Interviewer: The target is a response regulator from Rhodocyclales, or possibly one domain of it. The site mixes greasy helical side chains with serines and charged residues, so how does a nanobody cover the former while satisfying the latter?

The target sequence is MPSPATILLVDDSRASRMLCASVMRSQRPDLNLLEAGNGEAALEILSTARPDLAVLDMNMPGISGLELAEKIRVSHPDITLALLTANVQEAIQRRAAGLGVRFFRKPIGEAVISDILQLLD

The starting nanobody, numbered sequentially along its chain, is QVQLVESGGGLVQPGGSLRLSCAASGFTTSNVIFAWFRQAPGKEREGVSWLVLALNVKTYVDSVKDRFTISRHNANNTVYLQMNMLKPEDTAIYYCAAFVYDPYGNPEADEEYWGQGTQVTVSS

Predicted complex (target, then binder):
Amino acid sequence: MPSPATILLVDDSRASRMLCASVMRSQRPDLNLLEAGNGEAALEILSTARPDLAVLDMNMPGISGLELAEKIRVSHPDITLALLTANVQEAIQRRAAGLGVRFFRKPIGEAVISDILQLLD
Amino acid sequence: QVQLVESGGGLVQPGGSLRLSCAASGFTTSNVIFAWFRQAPGKEREGVSWLVLALNVKTYVDSVKDRFTISRHNANNTVYLQMNMLKPEDTAIYYCAAFVYDPYGNPEADEEYWGQGTQVTVSS
């Protein structure tokens, strides 16, 4: 049997992470989920773990989701990256596209989570 | 105003059952996660089970999966935790919690509410 997919969730909201994790597991019950409340914690997790997918919130204290994505592209180029954000500015979308980061819009719900999880396929 | 009041704790023998209740009132949105947490002596508070109200999505940690069931009765605004096949390791103070969220991620909308806790003791 192949190992379960591992997803890193990065969002500074405990409730948002609980929501994302709950919906993800309802759609794929065997996922391994790693969670970080900020970019620095996420980079610490990445020093010892290799998720298949990282889902990044844009607006976080410290480094933003895009700044985190830039760092991950340097250190872990094989990780699939998704930015999940309410911020739909074209400059952010272009910057994400330039990094090969898939852009997804909030609200957090079953449909957007299904689309994100398809990145594992 | 939001209030969470737990009840139903007590002393039970290994293999026994208890049903915890959390009377949950004062919420103005369905964007709420209702949760049960527990804290064993000398340990950090840990999540046990939670219910995303708007989606009716239920989650359980592995250690209680297939033994515990979370549910909610809309008519009386009460969240339940049915605990079956109880083990000494389940001994803890159990807390009802509620997490109000904004699905668009506005952090100013995040609110946490906690009940007072109810003691569950599993021993022979």

Designer: Every structure and binding change here is a computer prediction, not a measurement. At the start, the binder's I33, W50, V52, F99 and Y101 cover the target's M18 and L19. Binder W50 and T59 hydrogen-bond to target S22, and V57 rests against it. Binder F37 and F99 lie against target R14, which forms a salt bridge with E112, while binder D110 hydrogen-bonds to target S13. In CDR3, P103 and Y104 meet the target loop around K106 and P107.

Interviewer: Does a variant with Y101L, G105F and D110L, all in CDR3, bind less well than the parent sequence, our best design so far?

Designer: Yes, less well, by prediction. F105 reaches target A15, S16, L19 and I108, but L101 only grazes L19, and L110 trades the S13 hydrogen bond for contact with A15. The R14 salt bridge and P103's backbone hydrogen bond to target I108 also disappear. Added nonpolar contact apparently fails to repay these losses.

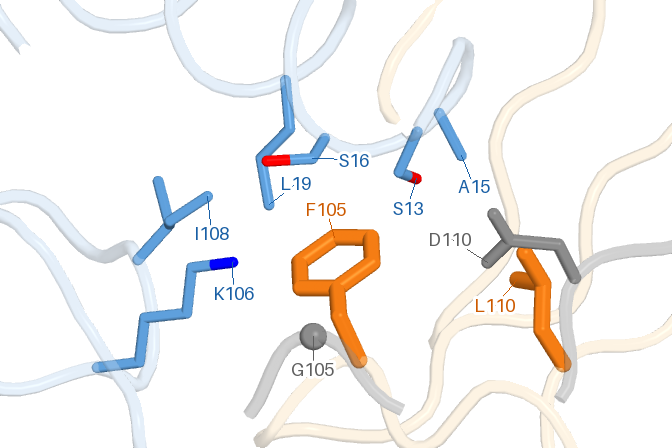
G105F and D110L near target S13, A15, L19 and I108, with old side chains gray, new ones orange and target residues blue. Each close-up shows one of several predicted models, with close polar atoms joined by dashes; a bond that most other predictions lack is treated as absent in the text.

Interviewer: Do Y104F, G105W and D110I tend to improve or spoil binding?

Designer: They tend to spoil it in the model. W105 spreads from target A15 and L19 to K106 and I108, but F104 leaves K106 and P107, and I110 cannot hydrogen-bond to S13. The backbone bond to I108 goes again. Bulk at 105 may displace the loop, though no mutation is isolated here.

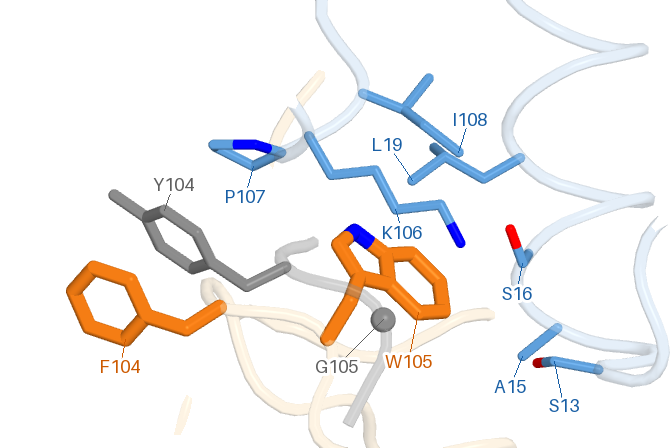
G105W and Y104F near target L19, K106, P107 and I108.

Interviewer: Is combining I33F in CDR1, T59I in CDR2 and G105S bad news?

Designer: Yes, very bad news for predicted binding. No reliable complex emerges, so there are no new contacts to read. The mutations enlarge a residue seated on target M18 and L19, remove a hydroxyl bonded to S22 and replace a flexible glycine. Any could matter.

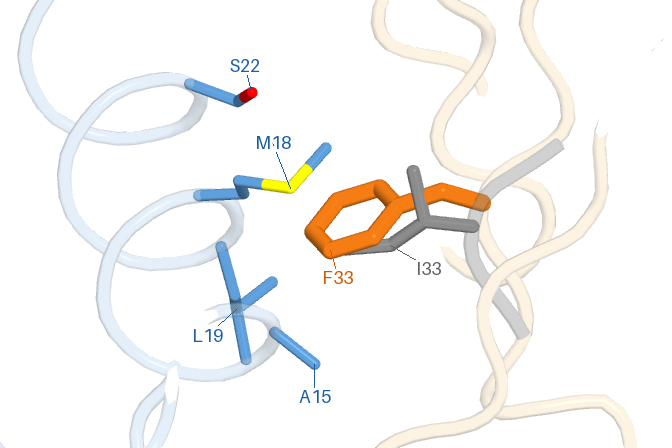
I33F beside target A15, M18, L19 and S22.

Interviewer: Does P103V bind more tightly than the parent sequence?

Designer: No, predicted binding is essentially unchanged, so proline stays. Valine keeps both the contact with target P107 and the backbone bond to I108, suggesting that the proline ring is dispensable.

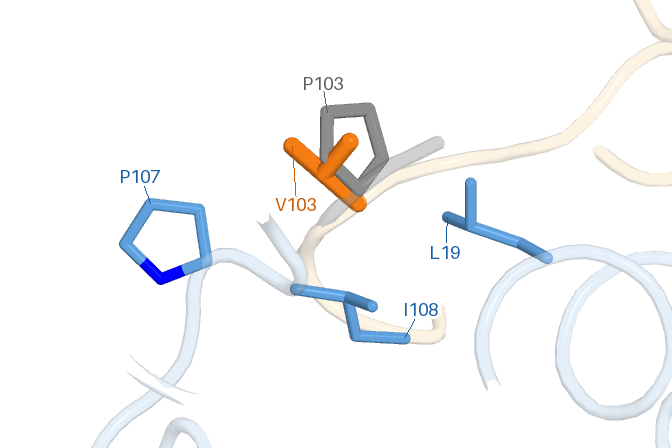
P103V beside target P107 and I108.

Interviewer: Does P103W, at the same position, bind less well?

Designer: Yes, it is expected to. The backbone bond survives, but tryptophan lies against target L19 instead of P107. Since valine is tolerated, the large ring probably suits this space poorly.

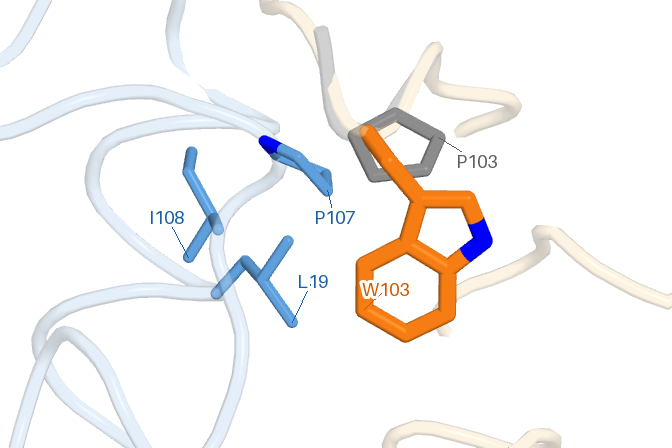
P103W among target L19, P107 and I108.

Interviewer: Do Y101F, D110S and E112W improve or spoil binding?

Designer: They spoil it badly in the prediction, leaving the binder without a dependable placement. They remove the hydroxyl from the tyrosine on target L19, and the carboxylates that pair with S13 and R14. Losing those polar partners is a plausible cause.

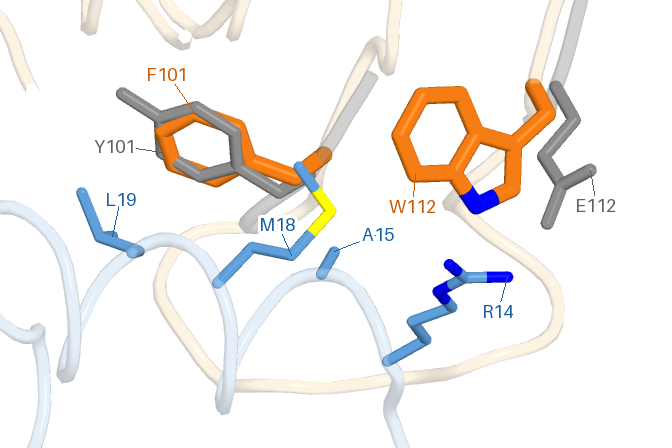
Y101F and E112W near target R14, A15, M18 and L19.

Interviewer: Are F99L, Y104W and E112L bad news?

Designer: Yes, computed binding is far worse, and the model cannot settle on a complex. Position 99 loses the ring lying on target R14 and M18, 104 grows beside K106 and P107, and leucine at 112 cannot balance R14's charge. The blame cannot be divided.

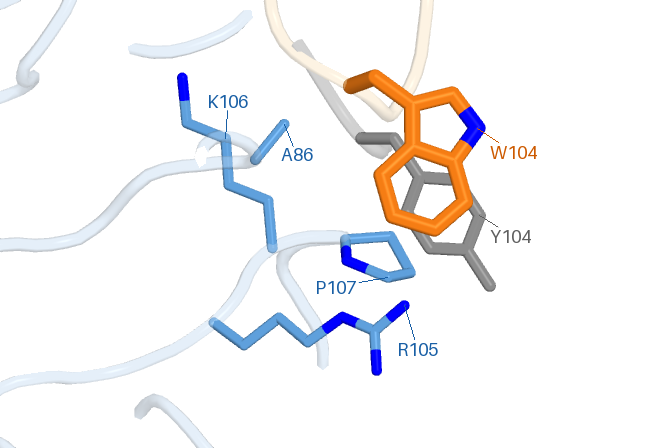
Y104W near target A86, K106 and P107.

Interviewer: Does the variant with I33W, W50F and E112M bind more tightly?

Designer: No, predicted binding is much weaker, with no trustworthy arrangement. Tryptophan may crowd target M18 and L19, and F50 lacks the ring NH that can bond to S22. Every replacement of E112 so far accompanies a large drop, though always alongside other mutations.

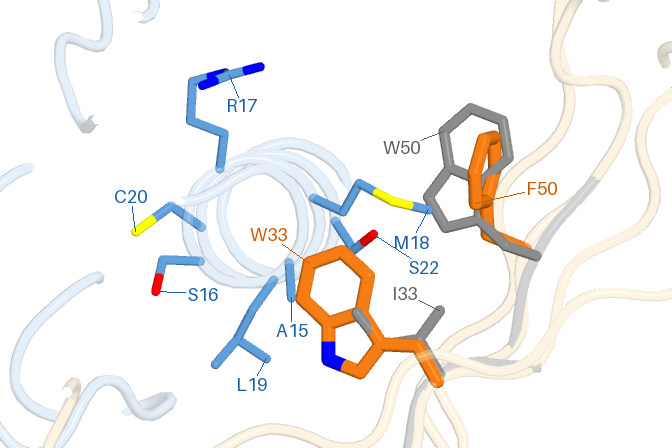
I33W and W50F near target M18, L19 and S22, with the variant laid onto the earlier design's pose.

Interviewer: Does S30D, in CDR1, bind less well?

Designer: No, about as well, by prediction. Neither serine nor aspartate makes lasting contact with the target, which probably explains the indifference. The parent sequence is still the starting one.

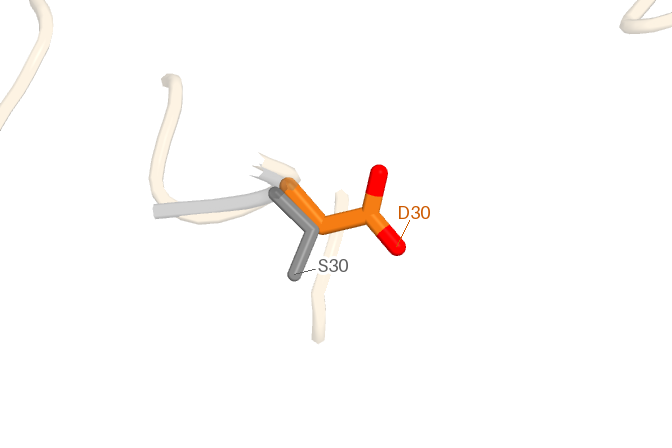
S30D, with no target residue close enough to be drawn.

Interviewer: Do F99M, P103A and Y104T improve or spoil binding?

Designer: They improve predicted binding, and this becomes the parent sequence. Flexible M99 keeps the contacts with target R14 and M18, while the smaller A103 and T104 only brush the target loop, giving up the backbone bond to I108. Binder I33 gains target A15, F37 gains M18, and W50 hydrogen-bonds to M18's backbone. A slimmer CDR3 may let the helix seat better, but these gains also appear in weaker variants, so they are not the whole explanation.

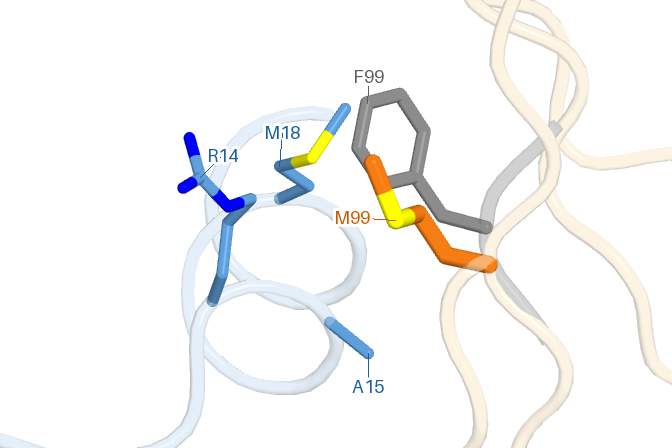
F99M against target R14, A15 and M18.

Interviewer: Is P107S, in the binder's own CDR3, bad news?

Designer: No, the model finds it good news, and it is carried forward. The proline has no stable target contact, whereas serine lightly touches target D12 and S13. Elsewhere, binder D62 forms a salt bridge with target R25. A small polar residue may suit those polar neighbours, or removing proline may relax the loop.

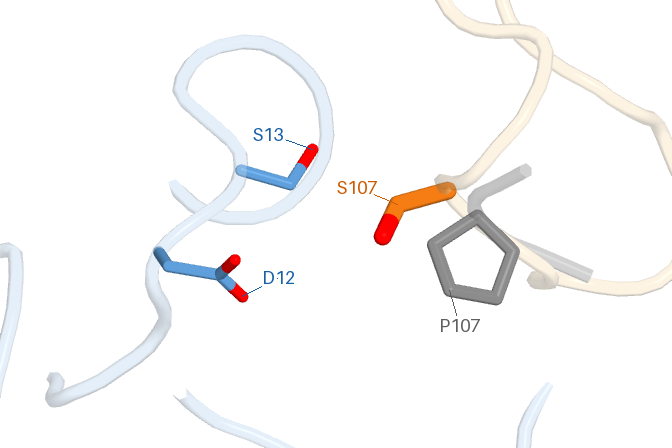
Binder P107S near target D12 and S13.

Interviewer: Does G105L bind more tightly than this new parent sequence?

Designer: No, binding is predicted to weaken. Glycine only skims the target, while leucine presses against S16, L19, K106 and I108, and the salt bridge to target R25 is lost. This isolates position 105. Along with the earlier replacements, it suggests that the loop needs glycine's small size or backbone freedom more than extra contact.

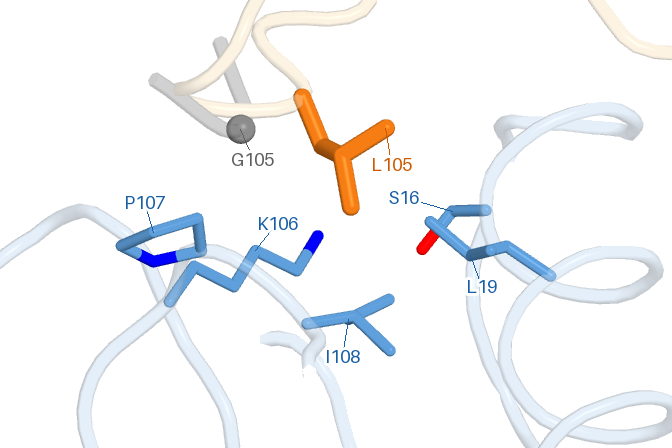
G105L among target S16, L19, K106 and I108.

Interviewer: Does the variant with S30D, V57I and D102E bind less well?

Designer: No, it is computed to bind better, and all three mutations join the parent sequence. In CDR2, V57 lies against target S22, and the longer isoleucine also reaches V23 and S26. Positions 30 and 102 stay clear of the target, and S30D alone was neutral earlier. That makes V57I the likeliest contributor, although it is not isolated.

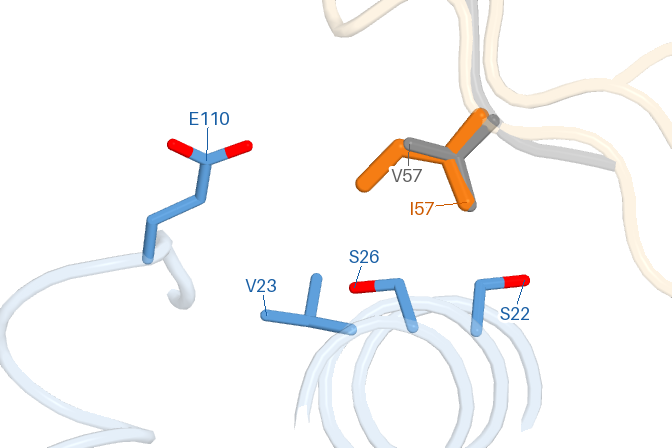
V57I beside target S22, V23 and S26.

Interviewer: Does I33K improve or spoil binding?

Designer: It spoils predicted binding severely. Isoleucine sits on target A15, M18 and L19, whereas lysine merely grazes S16 and L19, and the binder adopts another orientation. Burying a charge against that nonpolar patch is probably too costly.

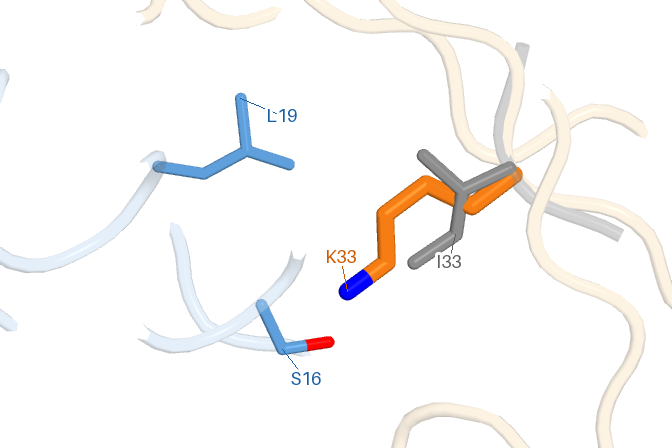
I33K near target S16 and L19, with the old binder laid onto the new pose.

Interviewer: Are I33M, L55H and T59V bad news?

Designer: Yes, very bad in the model, and the binder again sits differently. M33 retains only a faint touch on target L19, H55 loses leucine's light contact with V23, and V59 lies against L19 instead of hydrogen-bonding to S22. Being nonpolar may not suffice at 33, but the missing hydroxyl at 59 could equally be responsible.

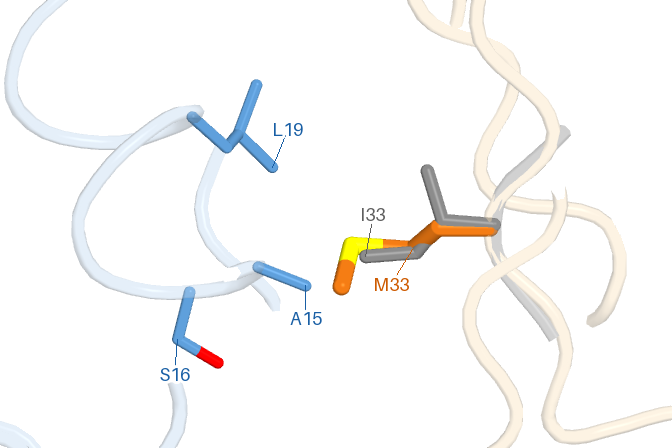
I33M near target A15, S16 and L19, with the old binder laid onto the new pose.

Interviewer: Does the variant with A35V, L55I and I57V bind more tightly?

Designer: No, it is expected to be much weaker. V35 presses on target M18, which alanine only brushes, while binder F37 and M99 lose M18 and W50 loses its bond to that residue's backbone. I55 touches the target only lightly, and V57 gives up V23. A new hydrogen bond from binder S107 to target D12 does not compensate. I suspect valine at 35 crowds its neighbours off M18.

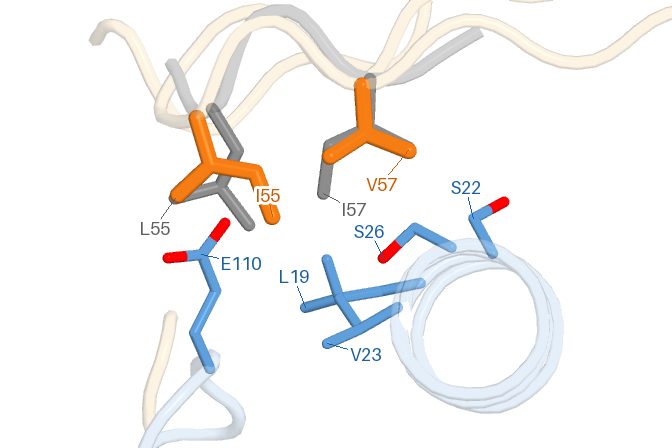
I57V and L55I near target S22, V23, S26 and E110.

Interviewer: Does Y101D bind less well?

Designer: Yes, far less well, by prediction. Tyrosine covers target L19, which the short, charged aspartate scarcely reaches. Binder M99 also loses target R14, although W114 picks it up. A carboxylate is probably a poor substitute for a broad ring beside leucine.

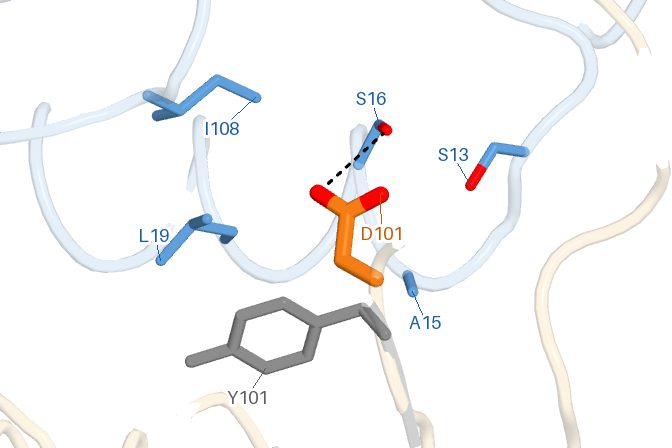
Y101D near target A15, S16 and L19.

Interviewer: Which design comes out best overall?

Designer: The one carrying S30D, V57I, F99M, D102E, P103A, Y104T and P107S. It is predicted to bind far better than the start, with a confidently modelled interface.

Its sequence is QVQLVESGGGLVQPGGSLRLSCAASGFTTDNVIFAWFRQAPGKEREGVSWLVLALNIKTYVDSVKDRFTISRHNANNTVYLQMNMLKPEDTAIYYCAAMVYEATGNSEADEEYWGQGTQVTVSS

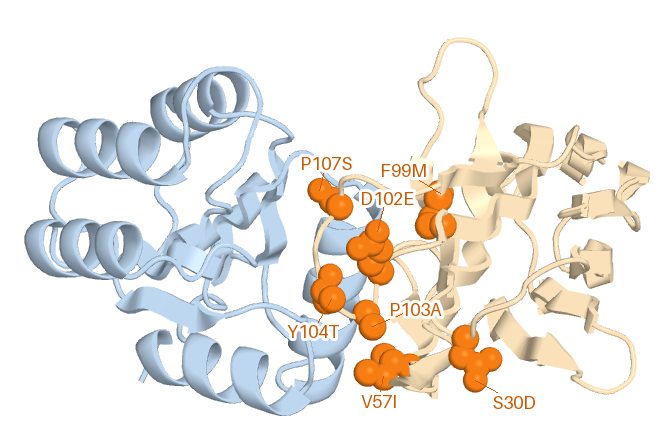
The final complex, with the target pale blue, the binder pale orange and side chains that differ from the start as orange spheres.

Interviewer: What does this target want from a binder?

Designer: The predictions favor a close nonpolar fit around target A15, M18 and L19, supplied by binder I33, F37, W50, V52, M99 and Y101, with I57 extending it toward V23. They favor keeping polar partners around that patch: W50 and T59 for target S22, D110 for S13 and E112 for R14, although those are never changed singly. In CDR3, they favor modest side chains at 103 and 104, glycine at 105 and serine over proline at 107.

They disfavor charge at 33 or 101, bulk at 103 or 105, and probably anything that crowds target M18. On this surface, added contact is often predicted to cost more than it brings when it disturbs the existing fit.